# Nanobody design against an acyltransferase

The target was acyl-[acyl-carrier-protein]--UDP-N-acetylglucosamine O-acyltransferase from Alphaproteobacteria.

Target sequence: MNNIHPTAIIEDGAQLGDNVTVGPYSYVGPQVVLNDGVTLISHVWVGGDTTVGENTEISPFAVIGGKNQDLKDKEKKGKLIIGKNNSIREHATMQPGSPDGGNVTRVGDNGLFMIGTHIAHDCQVGNNVIMSNNATLAGHVKVGDRAIIGGLSAVHQFTRIGAHAMVGGMCGIARDVIPYSLISFNVLEGVNIVGLKRRGFSLETINTLRLAVGEIFNGDGTLSDRVAKVAETYRDCEPVQEIVTFMQTDYKRGFMHPKTAE

Starting nanobody, numbered sequentially along the chain: QVQLQESGGGLVQPGGSLRLSCSASGSFSNIPEMGWYRQALGKQRELVANIEFGPNTIYIDSVKGRFTISRDNAKNMVYLQMNSLKPEDTAVYFCNALVIDDFDLFFYEDYWGQGTQVTVSS

Predicted structure:
Amino acid sequence: MNNIHPTAIIEDGAQLGDNVTVGPYSYVGPQVVLNDGVTLISHVWVGGDTTVGENTEISPFAVIGGKNQDLKDKEKKGKLIIGKNNSIREHATMQPGSPDGGNVTRVGDNGLFMIGTHIAHDCQVGNNVIMSNNATLAGHVKVGDRAIIGGLSAVHQFTRIGAHAMVGGMCGIARDVIPYSLISFNVLEGVNIVGLKRRGFSLETINTLRLAVGEIFNGDGTLSDRVAKVAETYRDCEPVQEIVTFMQTDYKRGFMHPKTAE
Amino acid sequence: QVQLQESGGGLVQPGGSLRLSCSASGSFSNIPEMGWYRQALGKQRELVANIEFGPNTIYIDSVKGRFTISRDNAKNMVYLQMNSLKPEDTAVYFCNALVIDDFDLFFYEDYWGQGTQVTVSS
């Protein structure tokens, strides 16, 4: 049983599931799929080849699936796939993929995308991600599960934000942020201890992470040597192995370092 | 400013049940996470359960299967249903909220209630 306001415009071809709400003055384009329980509160524009997962709620003046800003993409045929149970707040923008990035922008489940946030073309955003007011992802950014990106922080294209990382407000992120870390004032401050406690990580595991991160960024040898050594020393600690894998694969931007890494 | 108000504590016999409630009020944009912590006499405060903005829940091992956390986002309420209570569950239980302040760009702030005593007779 759908609830469609008389002022809403739903183009022929749009696919709506059950219990969808399309509020006043909202637009739904012909290639859009709104799955069960999706709510467009009012004044929401959803277009392009966009799929919105179950129970996602979209607030006024969000523009979802609008043309991406990649000038090399002349046909604008990419997709935007948004998962379940997201809250997408006022003025948020999410844009579809481009040919150079594989044509798909992806946003996972259970996220909070606060007022004015931006997800550019070809981003791969995980589950349970929080982006605070006006946090901005450039193209081809990857965000791991449960990462938090603080208000007015900007993430350069092709940068990865690791799972469980916390990026403070007003940061300009141009290097990969390793999983489990806390970034403040554009430096790696350490392990995201408060966030990890909230996720039920034991104090022993958190302390092991602190030691491992310290050993990665300090000591003899190259960074690569130290990462390999940490992999052996902490072979039984899954979160440390996640950091190791992150640092040994898919890197294009280098890594954020502690202030004292010099 | 956020104010957290707990209720539902008390004295119970082993095997009994209690339901804790916590309401959040004040000035805030969103409360992405709410949770329950406890502090037994002479021990450090420890996590009991956490619930994220989505349906994801986290429990410490000693309460899994016995405790259930839930939240009502419309009312800014979090609940902890505690079943099969044991003497080792005796503690002061604190409500916690992670609040994201949309005016202070550096600020993820924890707020805590005053606590409610749960005593499981021994």

Nothing was measured: all structures and effects on binding were predicted by a model.

## 1. Glu33 to Asp, Leu105 to Pro

The binder's Glu33, in CDR1, formed salt bridges with the target's Arg198 and Arg199, while Leu105, in CDR3, grazed target Gly151 and Gly169. Predicted affinity fell sharply, and the starting design was kept. The candidate could not be placed reliably on the target. Aspartate has less reach than glutamate, and proline restricts the backbone and removes its NH, so either change could have been responsible.

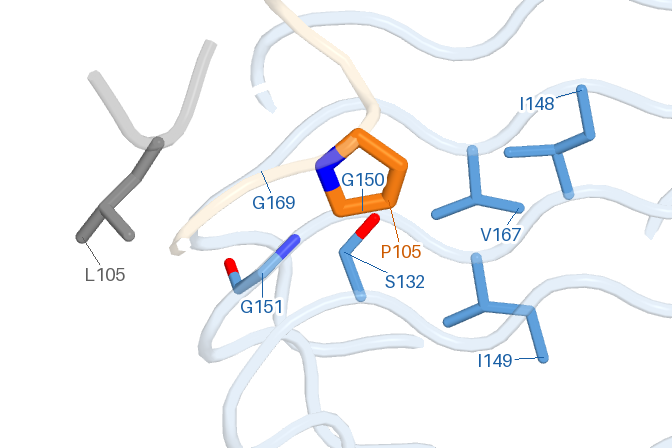
Leu105 to Pro, laid onto the earlier design's pose near target Gly151 and Gly169, with the old side chain gray, the new one orange and target residues blue. Only one of the repeated predictions is pictured each time, with dashes for its possible hydrogen bonds; the text goes by what most predictions agree on, which may be fewer bonds.

## 2. Ser29 to Gln, Ile100 to Ser

Ser29 in CDR1 had no consistent partner, whereas Ile100 in CDR3 rested against the target's Met114. The pair was expected to hurt binding and was dropped. Again the bound position was uncertain. A small, polar serine may have given up useful hydrophobic contact, though Gln29 could also have contributed.

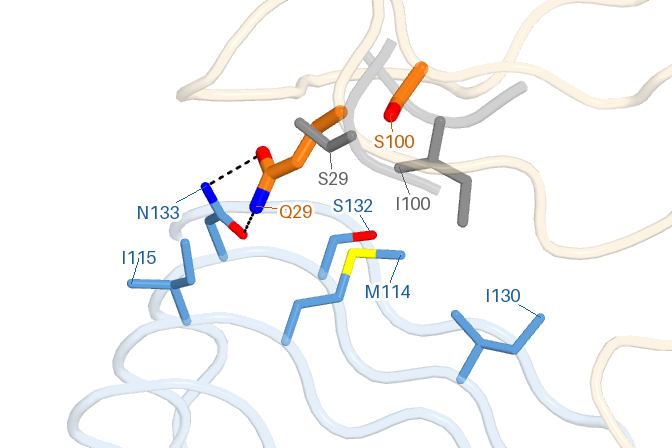
Ser29 to Gln and Ile100 to Ser, with target Met114, Ile130 and Ser132.

## 3. Asp102 to Pro, Asp110 to Glu

Both positions lay in CDR3, where Asp102 made no lasting target contact and Asp110 formed a salt bridge with the target's Arg198. Predicted affinity rose, making this the best design so far.

Glu110 kept the bridge and also reached target Val194, and the binder's Asn50 gained a hydrogen bond to Arg198. Pro102 still had no regular partner. The longer acid may have fitted better, or proline may have stiffened the loop; their effects were not separated.

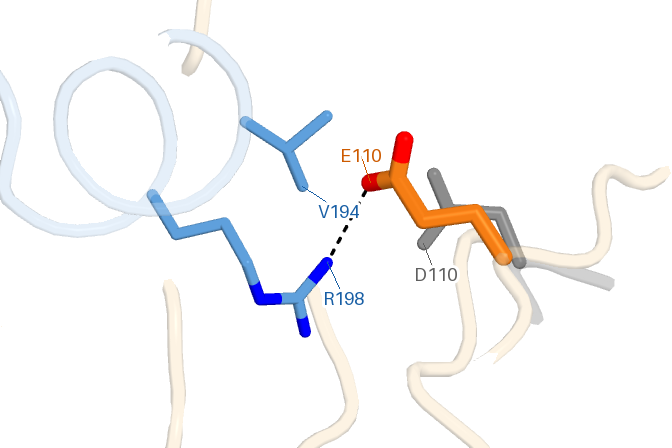
Asp110 to Glu beside target Val194 and Arg198.

## 4. Phe107 to Pro

Phe107 in CDR3 lay against the target's Ser184. Replacing it was expected to help, and Pro107 was carried forward.

The proline settled against target Met166 and Gly168. Elsewhere, the binder's Glu52 gained packing against Arg199, Phe53 against Gly111 and Pro102 against Met114. A compact, rigid ring probably suited this shallow surface and let the nanobody sit closer.

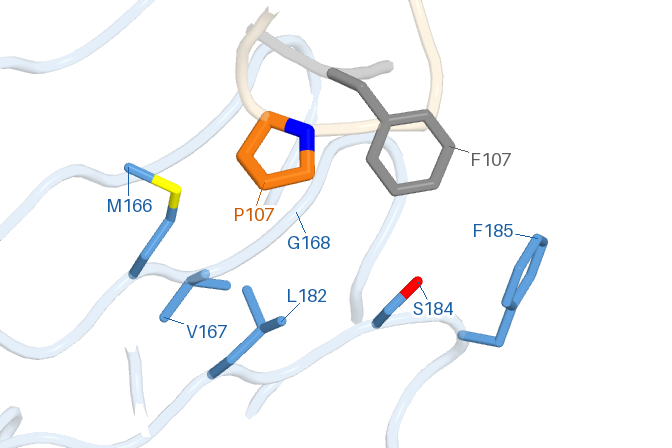
Phe107 to Pro with target Met166, Gly168 and Ser184.

## 5. Glu33 to Ile, Glu110 to Ser

Glu33 bridged the target's Arg198 and Arg199, and Glu110 bridged Arg198 while touching Val194. Without these acids, predicted affinity fell, so both were retained.

Ile33 merely leaned on Arg198, and Ser110 lost its hold on the target. The packing just gained by Glu52, Phe53 and Pro102 disappeared, although the binder's Tyr108 picked up Ile148 and Asn50 bonded to the Arg198 backbone. Lost charge pairing was the likely cost, but its division between the positions was unknown.

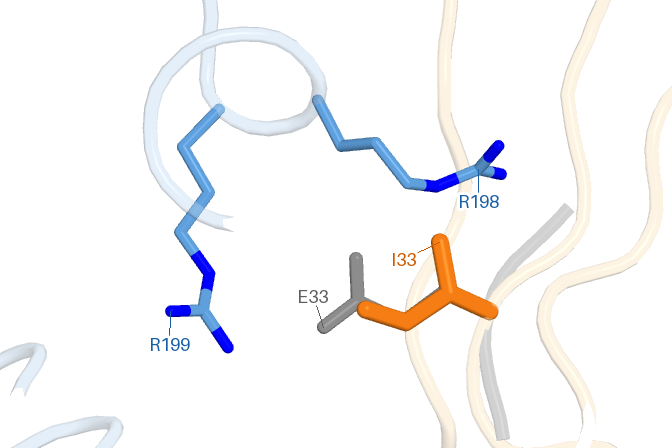
Glu33 to Ile beside target Arg198 and Arg199.

## 6. Phe53 to Asn, Ile58 to Val

In CDR2, Phe53 covered the target's Ser87, Gly111 and Leu112, and Ile58 contacted Arg199. Predicted affinity was about unchanged, and the best design so far stood.

Asn53 only brushed target Asn110, Gly111, Leu112 and Asn128, while Val58 still met Arg199. The aromatic ring seemed dispensable, unless opposing effects had cancelled.

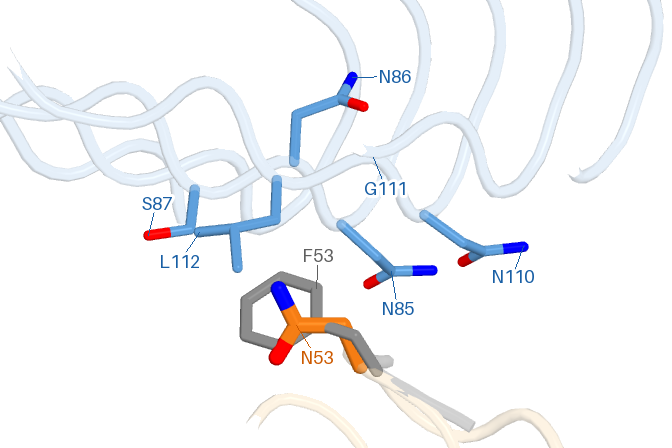
Phe53 to Asn with target Ser87, Asn110, Gly111 and Leu112.

## 7. Asp104 to Gly

Asp104 in CDR3 made only glancing contact with the target's Gly169. This change raised predicted affinity and joined the best design so far.

Gly104 touched Gly169 just as lightly. The binder's Pro107 gained contact with Ile148, while Phe106 lost contact with Phe185. These shifts did not clearly explain the gain; glycine may have eased a turn or removed an unpaired charge.

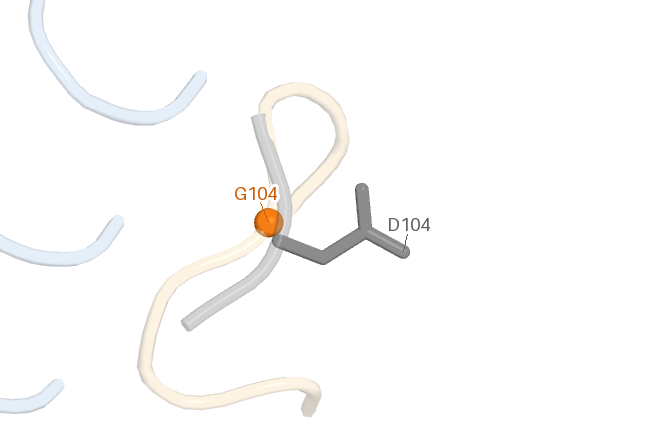
Asp104 to Gly, with no target residue near enough to be drawn.

## 8. Ile58 to Leu, Ile100 to Tyr

Ile58 sat against the target's Arg199, and Ile100 by now touched both Met114 and Ile130. Together the changes were expected to hurt badly, and neither was kept.

Leu58 preserved its contact, but Tyr100 held only Met114. The binder's Glu52 lost its packing against Arg199 and Pro107 came away from Gly150, though Asn30 gained a hydrogen bond to Arg89. Tyrosine may have been too bulky for a patch that suited isoleucine, but Leu58 could not be ruled out.

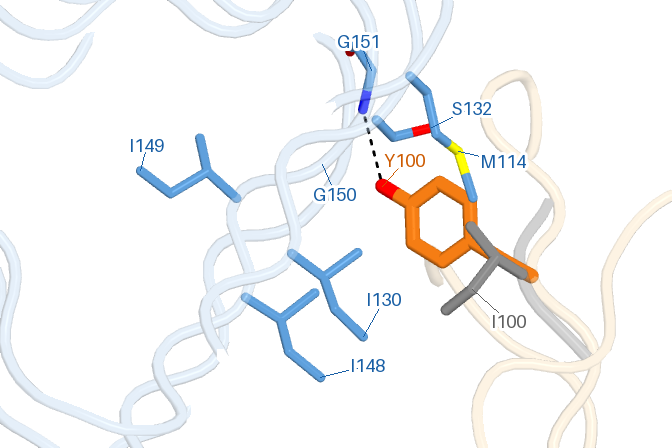
Ile100 to Tyr with target Met114, Ile130 and Ile148.

## 9. Gly54 to Gln

Gly54 in CDR2 skimmed the target's Asn110. Predicted affinity fell with glutamine, so glycine stayed.

Gln54 lay against target Asn85 and Asn110 and hydrogen-bonded to the Asn85 backbone, yet the binder's Glu52 lost its packing against Arg199. The side chain may have displaced CDR2 or strained its turn, outweighing the new contacts.

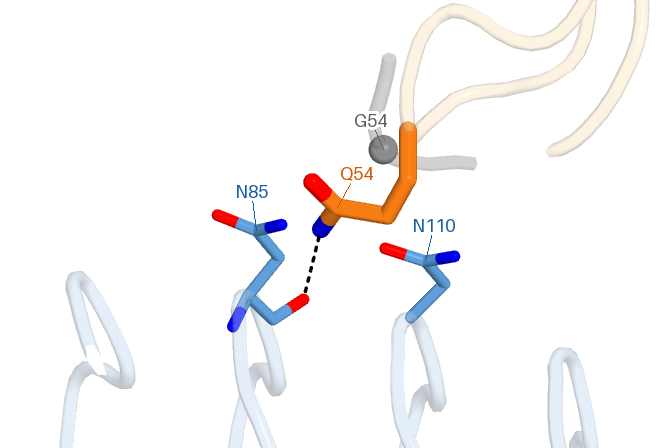
Gly54 to Gln beside target Asn85 and Asn110.

## 10. Glu33 to Asp, Asn56 to Thr

Glu33 paired with both target arginines, while Asn56 in CDR2 lightly touched the target's Asn128 and Arg146. The candidate was expected to bind less well and was set aside.

Thr56 hydrogen-bonded to Asn128. Asp33 kept the Arg198 bridge and added a backbone hydrogen bond there, but missed Arg199. The binder's Glu52 also lost its bridge and packing with Arg199, and Pro107 left Gly150. Aspartate was plausibly too short to span both arginines, although Thr56 may have shared in the loss.

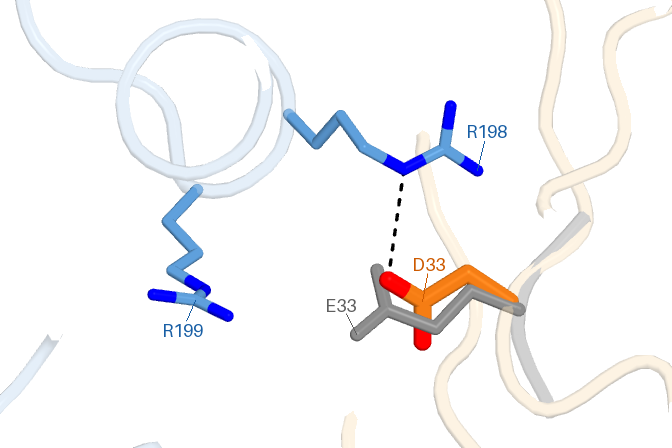
Glu33 to Asp with target Arg198 and Arg199.

## 11. Leu98 to Tyr

Leu98 in CDR3 rested on the target's Arg198. Tyrosine lowered predicted affinity, and leucine was retained.

Tyr98 kept that contact and added target Ile148, so the contacts did not explain the decline. Crowding or an unsatisfied hydroxyl was possible.

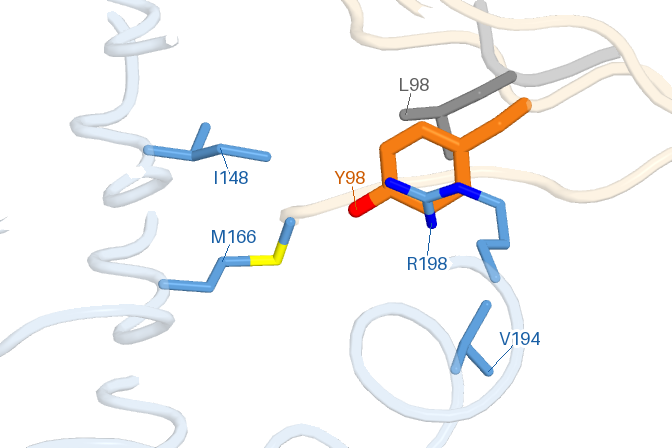
Leu98 to Tyr among target Ile148, Met166, Val194 and Arg198.

## 12. Pro55 to Gly

Pro55 in CDR2 lay at the fringe of the target's Asn85 and Asn110. The change was expected to hurt and was not adopted.

Gly55 had no persistent target contact. The binder's Glu33 gained packing against Arg198, but Glu52 lost it with Arg199 and Pro107 with Gly150. Proline had probably contributed by holding the loop in shape.

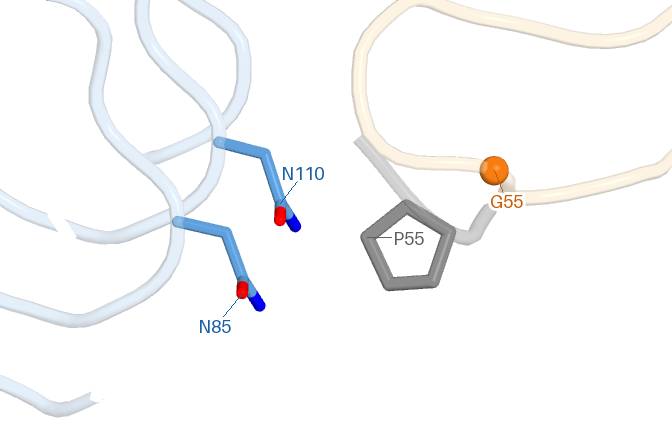
Pro55 to Gly near target Asn85 and Asn110.

## 13. Glu33 to Lys, Gly54 to Asn

Glu33 bridged the target's Arg198 and Arg199, and Gly54 sat just within reach of target Asn110. Predicted affinity fell steeply, leaving the best design so far in place.

No dependable bound arrangement emerged. Lysine facing the arginines would probably have been repelled, and a side chain at position 54 may have added to the cost, as glutamine had suggested.

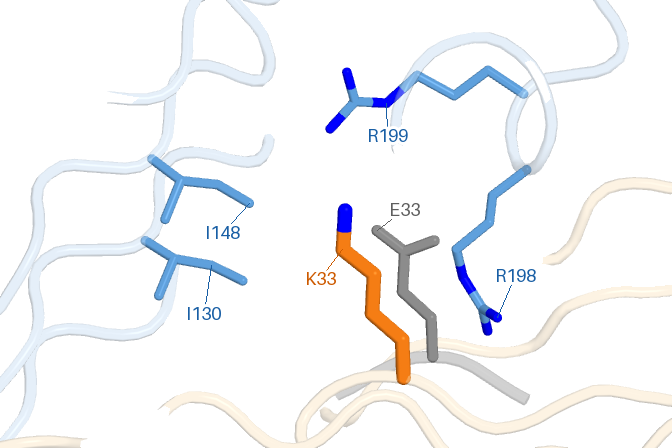
Glu33 to Lys with target Arg198 and Arg199.

## 14. Phe53 to Asn, Phe106 to Ile

Phe53 lay across the target's Ser87, Gly111 and Leu112, while Phe106 in CDR3 only grazed Ser184. Predicted affinity rose, and both changes were kept.

Asn53 hydrogen-bonded to the backbone of target Asn110 and, through its own backbone, to Asn128. Ile106 found hydrophobic contact with Met166. Asn53 had brought no net gain in candidate 6, which hinted at a role for Ile106, but it had lacked these bonds there and neither change was tried alone.

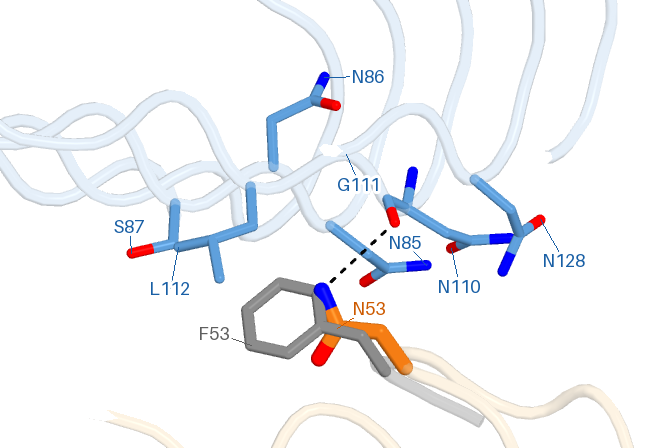
Phe53 to Asn with target Asn110, Gly111, Leu112 and Asn128.

## What the predictions favored

Candidate 14 was the best overall, with a confidently modelled interface and far higher predicted affinity than the start. It carried Asn53, Pro102, Gly104, Ile106, Pro107 and Glu110.

Final sequence: QVQLQESGGGLVQPGGSLRLSCSASGSFSNIPEMGWYRQALGKQRELVANIENGPNTIYIDSVKGRFTISRDNAKNMVYLQMNSLKPEDTAVYFCNALVIDPFGLIPYEEYWGQGTQVTVSS

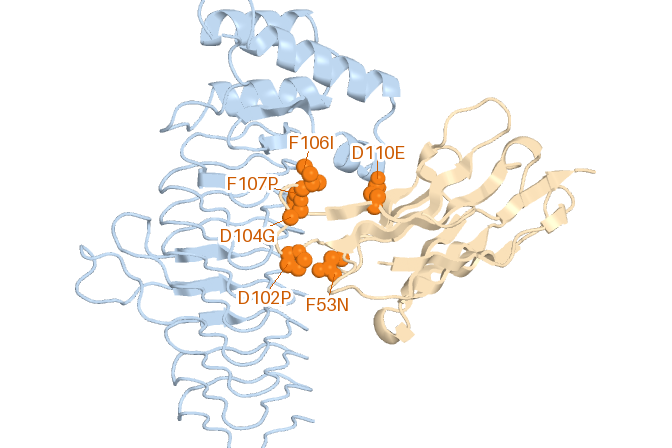
The final complex, with the target pale blue, the binder pale orange and side chains that differ from the start as orange spheres.

The predictions favored long acidic side chains facing the target's arginines. The binder's Glu33 bridged the helical Arg198 and Arg199, Glu52 bridged Arg146 and Arg199, and Glu110 bridged Arg198. Asn50 and Asn96 added hydrogen bonds to Arg198, while Leu47, Leu98 and Ile58 supplied nonpolar contact around that helix.

On the target's hydrophobic loop surface, compact nonpolar residues were favored: Ile100 against Met114 and Ile130, and Ile106 and Pro107 against Met166. The binder's Phe103 and Tyr108, neither of them varied, covered Leu152 and Ile148 respectively. Backbone hydrogen bonds tied CDR3 to target Ser132 and, through Gly104 and Leu105, to Gly169. In CDR2, Asn53 and Asn56 bonded to target Asn128, and the models preferred keeping Gly54 and Pro55.

The clearest things to avoid were tyrosine at binder position 98, glutamine at 54 and glycine at 55, each predicted to hurt on its own. Paired changes also argued against shortening, neutralizing or reversing the charge of Glu33, and against serine at 110, serine or tyrosine at 100, and proline at 105.